User: A phenylalanine ring, lying beside two leucines on a helix, marks this site on SecB, a protein-export chaperone from Alphaproteobacteria. How does a minibinder fit against it?

The target sequence: MTNTSEPAEVTLNMQYIRDMSLEVPHAPEIFSKLNSQPKLNVDLNIDVNKLNENNFEVTLNLRIDADINEEKLFIFELAYAAACTVQLPEEKLEPVLFIEIPKLLFPYARQIISSNLANAGLPPLMLTPVDFAAVYRSKKEQIIKPN

The starting binder: SEEKREVREFIKKSREIVSEYEKKAEKGEVITDQQMQQLHAIAWGLGIAQLKVKDKELDKQMKPLHDRTYALIKIQRNLRKAQFRKEYAEKKNN

Folding the sequences together gives this model.
């Protein structure tokens, strides 16, 4: 134990890749078709897992499907996570865990994706900024709606 | 309380859905995008429920279910990738 002072309200103890995969299922033939703009579908899902009273794992789950001319160019999947300690009142836990920590993780996930695509000889991907508060509200409406 | 009752109902329904999709995975069946979204919603909802309820018995139920749900999502992603590889190999042979 290296910290004996007053505990911080939020501590990111470690960040890590839970899993990652990149597949180019139609290689090598698909590389001859890189003369058109790929169509991207990006799925983002946030997973929060309580480890014990004040400790949580927050995971950004990213899946990117890229198609050229309706053929699969690549599938990239990344589960990027942080183990964190959150010592805040209960009413503040949801926004921190489901919005703020994902916001902090996203730039790292973006860099991991970009660098791995470049190393694979694939076109660069420019992930657009994500409004994590909007993602949170959308998920909450999806689960709360009766139908 | 009302929150505990809602969490118990959510756990029960979620367990049924996860069990159903686990059977599909055992058969090698790839679920639809809508079914995958349902699994993500369950995982998300369990995360929320773990924050709202301080009950050791419910925590004991939620933790394994959360682990099962996430594992199932990963299995299904791998099954979908295998399906793409199989379809492409078949296309090249025809």
């Amino acid at each position: 134990m290296t910290n004996t002072s007053e505990p911080a309200e939020v501590t990111l103890n470690m960040q890590y890749i839970r899993d990652m995969s990149l597949e180019v299922p139609h290689a090598p033939e698909i590389f001859s078709k890189l003369n058109s703009q790929p169509k991207l579908n990006v799925d983002l899902n946030i997973d929060v897992n309580k480890l014990n009273e004040n400790n949580f794992e927050v995971t950004l789950n990213l899946r990117i499907d890229a198609d050229i001319n309706e053929e699969k160019l690549f599938i990239f999947e990344l589960a990027y996570a942080a183990a964190c300690t959150v010592q805040l009142p209960e009413e503040k836990l949801e926004p921190v865990l489901f919005i703020e920590i994902p916001k902090l993780l996203f730039p790292y996930a973006r860099q991991i994706i970009s660098s791995n695509l470049a190393n694979a000889g694939l076109p660069p991907l420019m992930l657009t900024p994500v409004d994590f508060a909007a993602v949170y509200r959308s998920k909450k409406e999806q689960i709360i709606k009766p139908n | 309380s009302e929150e505990k009752r809602e969490v118990r109902e959510f756990i029960k329904k979620s367990r049924e859905i996860v069990s159903e999709y686990e059977k599909k995975a055992e058969k090698g069946e790839v679920i639809t995008d809508q079914q995958m979204q349902q699994l993500h919603a369950i995982a998300w909802g369990l995360g929320i429920a773990q924050l709202k309820v301080k009950d050791k018995e419910l925590d004991k139920q939620m933790k394994p279910l959360h682990d099962r749900t996430y594992a199932l999502i990963k299995i299904q992603r791998n099954l979908r990738k295998a399906q793409f590889r199989k379809e492409y190999a078949e296309k090249k042979n025809n």

Model: The binder's second helix sets Trp44, Ile48 and Leu51 against that ring, the target's Phe98. Its third helix runs along the target's charged strands. All structures and effects on binding here come from prediction, not laboratory measurement.

User: Does the K81E mutant hold on to the target more tightly?

Model: Seemingly not; its predicted grip loosens greatly. Lys81, on the binder's third helix, hydrogen-bonds to the target's Ser21 and forms a salt bridge with its Glu77. Glutamate loses both and probably meets repulsion from the target's Glu23 and Glu77. The starting binder remains the working design.

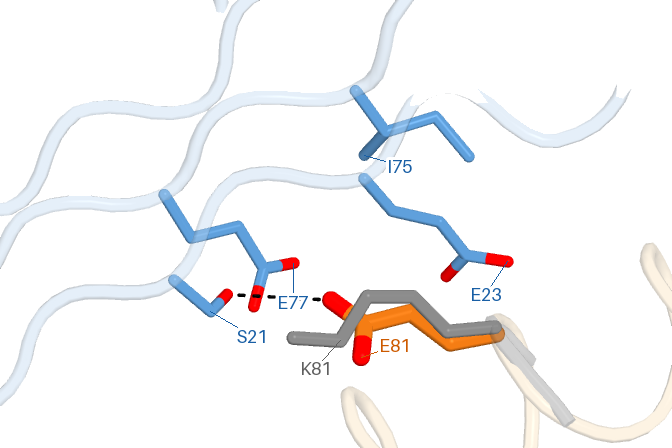
K81E beside the target's Ser21, Glu23 and Glu77, with the old side chain gray, the new orange and target residues blue. Throughout, dashed lines are the polar contacts of just the one model drawn; the text counts only contacts that most of the models share.

User: If we swap in K92S, does the binder hold on any differently?

Model: Not really; the prediction is about the same. Serine, at the third helix's end, gives up lysine's salt bridge to the target's Glu29, suggesting that this peripheral pair adds little. Lys92 stays.

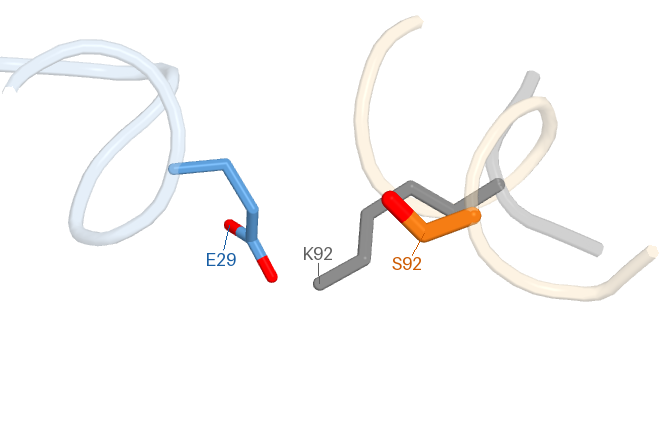
K92S with the target's Glu29.

User: Do Q37N, K54L and R77Q together weaken binding?

Model: Yes, they are predicted to. Binder position 37 makes no steady contact either way. Leucine at loop position 54 loses a salt bridge to the target's Glu90, and glutamine at third-helix position 77 loses one to its Glu77. Either might matter, and the set is dropped.

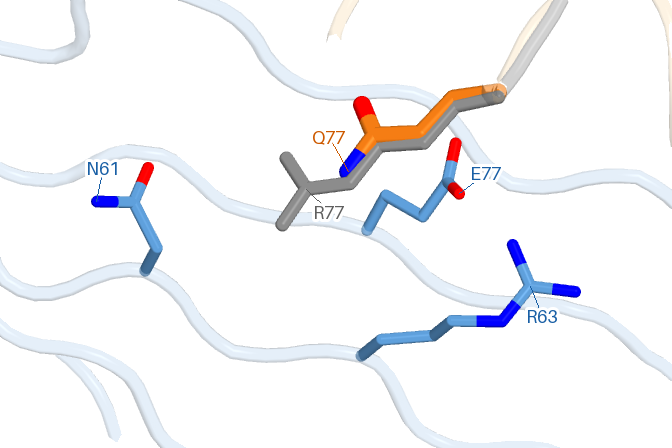
R77Q near the target's Arg63 and Glu77.

User: Does the mutant with Q50N, K52E and K91R grip more tightly?

Model: Seemingly not; its modelled grip is far looser. The binder's second-helix Gln50 hydrogen-bonds to the backbone of the target's Lys50, which the shorter asparagine hardly reaches. Binder Glu52 brings like charge near the target's Glu94, while Arg91 only grazes the target. The first two are plausible causes, but neither is isolated. None is kept.

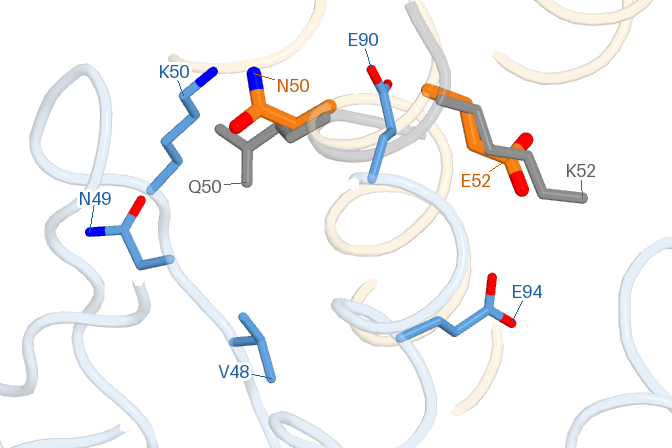
K52E and Q50N near the target's Lys50 and Glu94.

User: With A43K, is the hold any different?

Model: Yes, it is predicted to hold better. Alanine on the binder's second helix scarcely meets the target's Asp47. Lysine packs against it and forms a salt bridge, the likely source of the gain. Binder Gln50 also picks up a hydrogen bond to the target's Asn49. This mutant becomes the working design.

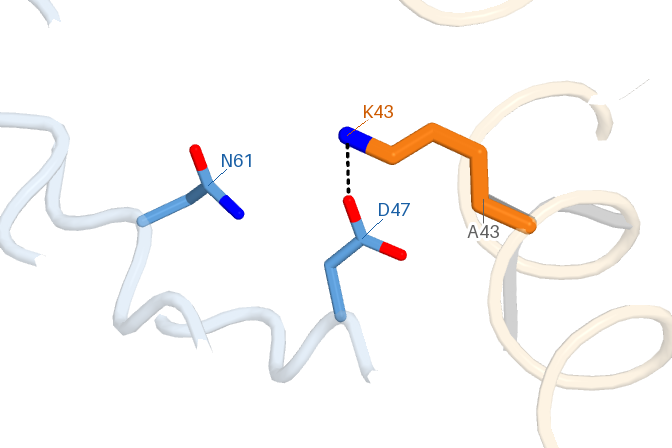
A43K beside the target's Asp47.

User: Does Q50L weaken binding?

Model: Yes, sharply, in the prediction. Leucine cannot make glutamine's hydrogen bonds to the target's Asn49 and Lys50, and it hardly packs there either, so apparently nothing offsets the loss. Gln50 stays.

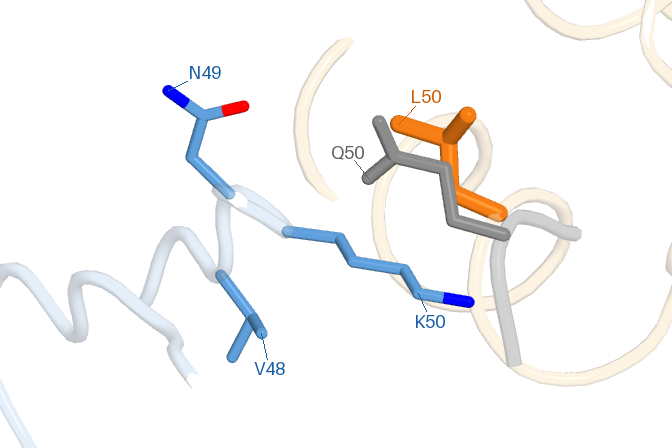
Q50L with the target's Asn49 and Lys50.

User: Do L51Y, H66Y and K92N give a tighter hold?

Model: Seemingly not; the computed hold is much weaker. The binder's Leu51 nestles against the target's Phe56, Leu93, Glu94 and Leu97. Tyrosine hydrogen-bonds to Glu94 but loses Phe56, perhaps fitting poorly. On the third helix, Tyr66 loses histidine's hydrogen bond to the target's Asp47, and Asn92 loses the bridge to its Glu29. The cause cannot be singled out, and all are discarded.

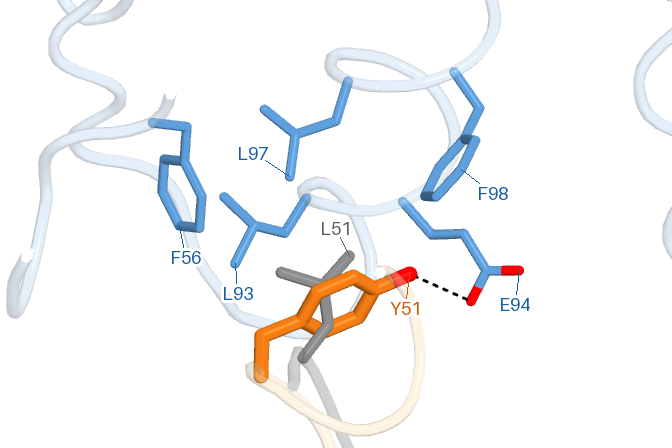
L51Y among the target's Phe56, Leu93, Glu94, Leu97 and Phe98.

User: Does L51Q alone change the hold?

Model: Yes, it is predicted to lose a great deal. Glutamine only brushes the target's Glu90 and Leu93. A polar amide probably suits this greasy patch poorly, since burying it means shedding water. Leu51 stays.

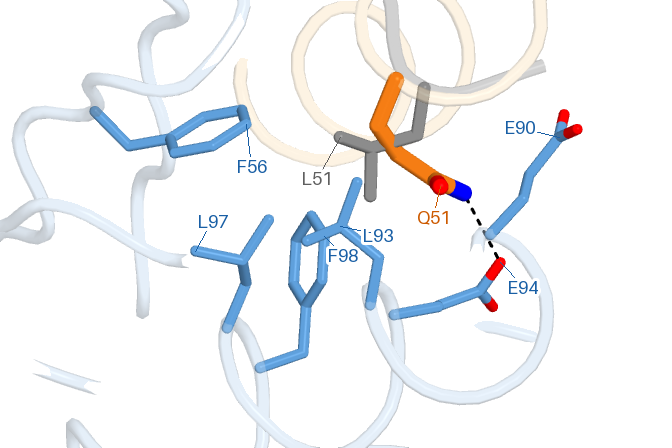
L51Q near the target's Phe56, Glu90, Leu93 and Leu97.

User: Do D67N, Y88I and K92H weaken binding?

Model: No, predicted binding looks unaffected. All lie on the binder's third helix, where position 67 has no steady partner. Ile88 packs against the target's Pro25 and His26 as tyrosine does, but positions 88 and 92 both lose their links to its Glu29. Those again seem dispensable. The working design is unchanged.

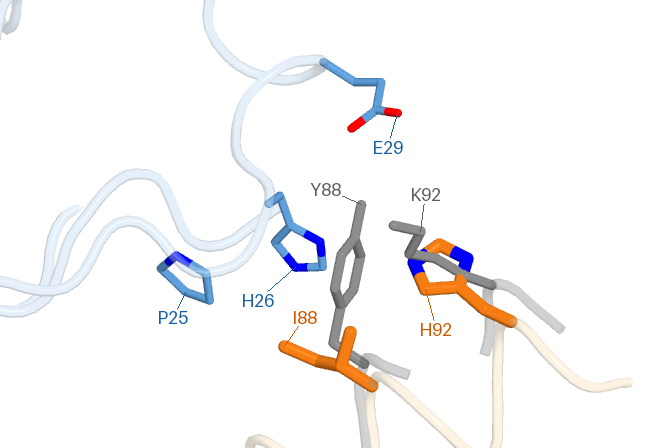
Y88I and K92H with the target's Pro25, His26 and Glu29.

User: Does the mutant with K43R, R77S and Y88H hold more tightly?

Model: Seemingly yes, going by the prediction. Binder Arg43 keeps the bridge to the target's Asp47, though it nears the like-charged Arg18. Ser77 trades bridges to the target's Asp19 and Glu77 for a hydrogen bond to Glu77. His88 retains only the packing on the target's His26. These contacts don't explain the gain, and no single mutation can be credited. All three enter the working design.

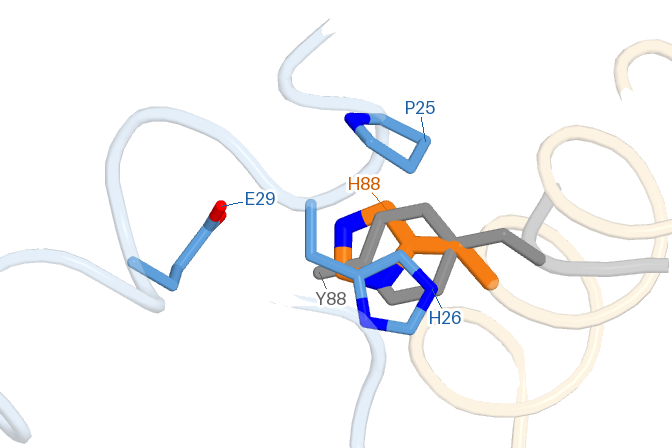
Y88H near the target's Pro25, His26 and Glu29.

User: If we swap in Q37M, L51D and K74I, is the hold different?

Model: Yes, it is predicted to be far weaker, and no reliable bound arrangement emerges, so the new contacts are unknown. In the working design, Gln37 only skims the target, Leu51 sits in the greasy patch, and third-helix Lys74 bridges the target's Asp19 and Glu77. Burying a charge at 51 and removing those bridges could both hurt. The set is dropped.

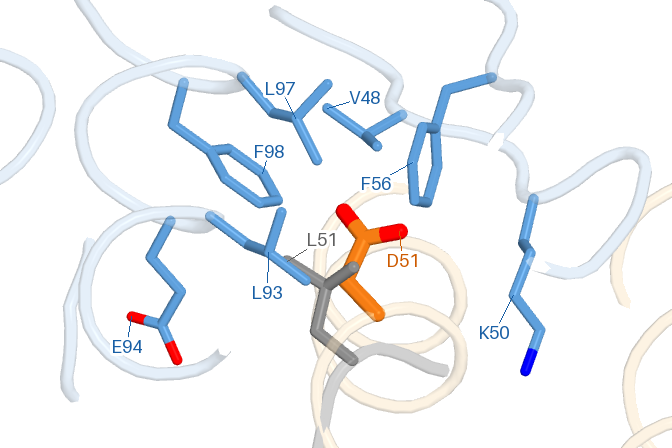
L51D, laid onto the earlier design's pose, near the target's Phe56, Leu93 and Leu97.

User: Does Q50F weaken binding?

Model: No, it looks unaffected in the model. Phenylalanine loses glutamine's hydrogen bonds but packs against the target's Asn49 and Lys50, and binder Lys63 now bonds to that lysine's backbone. The broad ring may compensate where leucine cannot. With no gain, Gln50 stays.

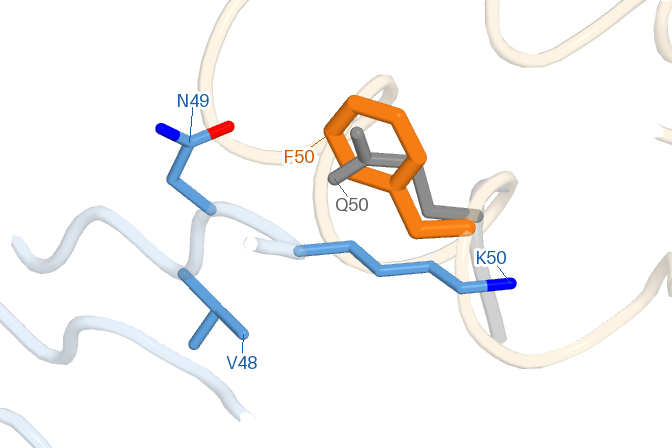
Q50F with the target's Asn49 and Lys50.

User: Do E9H, Q50F and L51A together tighten the grip?

Model: Seemingly not; the predicted grip stays similar. On the binder's first helix, His9 loses glutamate's contact with the target's Pro146. Phe50 packs as before, and Ala51 touches only the target's Leu93. So, in this combination at least, a small nonpolar residue is tolerated at 51, suggesting that polarity or excess bulk costs more than lost packing. None is adopted.

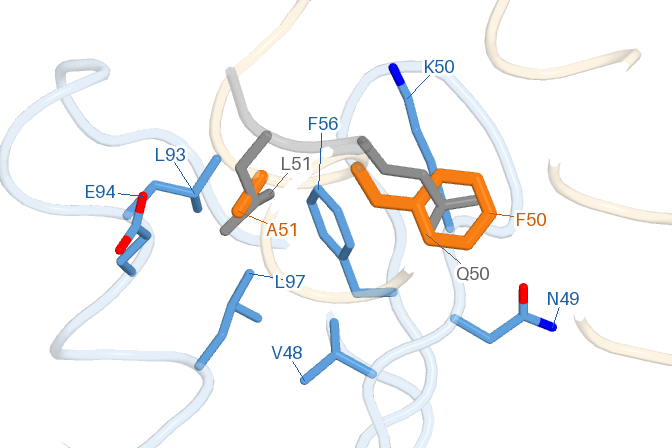
L51A and Q50F near the target's Asn49, Lys50 and Leu93.

User: Does E9I make the binder hold any differently?

Model: Not really; the computed hold is much as before. Isoleucine also leaves the target's Pro146, so that contact appears to matter little. Glu9 stays.

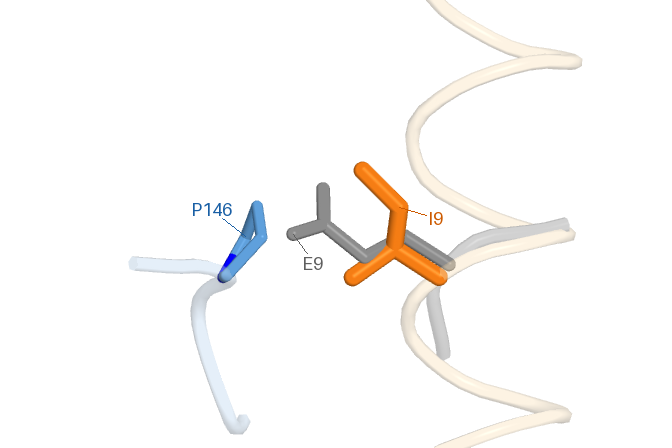
E9I with the target's Pro146.

User: Do Q50K, K74Y and K91E weaken binding?

Model: Yes, they do in the prediction. The binder's new lysine keeps the hydrogen bond to the target's Asn49 but loses contact with the target's own Lys50. Binder Tyr74 forfeits the bridges to the target's Asp19 and Glu77, while Glu91 has no steady partner. Either of the first two could be responsible, and the set is left out.

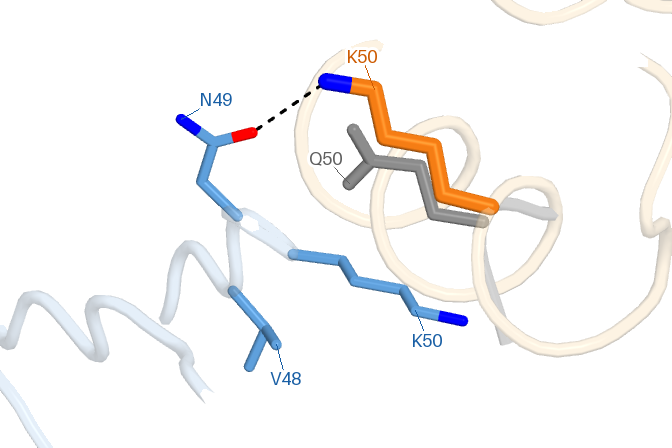
Q50K near the target's Asn49 and Lys50.

User: Which design comes out best overall?

Model: The one carrying A43R, R77S and Y88H relative to the start. It is predicted to bind better, with a confidently modelled interface.

Its sequence: SEEKREVREFIKKSREIVSEYEKKAEKGEVITDQQMQQLHAIRWGLGIAQLKVKDKELDKQMKPLHDRTYALIKIQSNLRKAQFRKEHAEKKNN

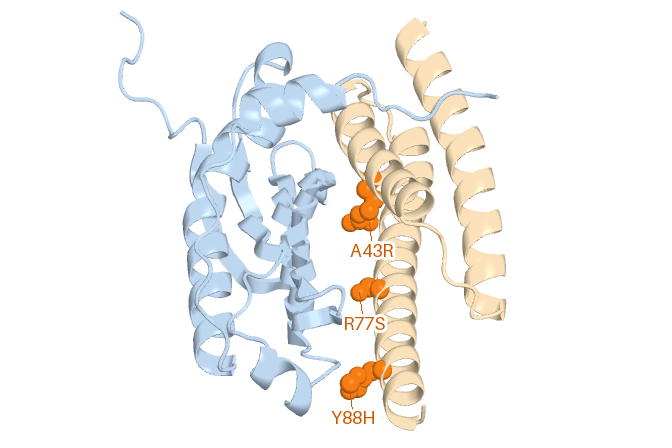
The final complex, target pale blue and binder pale orange, with side chains that differ from the start as orange spheres.

User: What does this target want from a binder?

Model: The predictions favor positive charge at binder position 43, facing the target's Asp47, and at 81, facing its Glu77. Binder Lys74 may help similarly, though it is never changed alone. Position 51 favors leucine against the target's hydrophobic patch, with alanine tolerated in one combination. Position 50 favors a side chain that engages the target's Asn49 and Lys50, through glutamine's hydrogen bonds or phenylalanine's packing. Binder Trp44 and Ile48 cover the target's Phe98 but go untested, while positions 9, 88 and 92 look permissive. The predictions argue against acid at 81, leucine at 50, and polar or charged side chains at 51.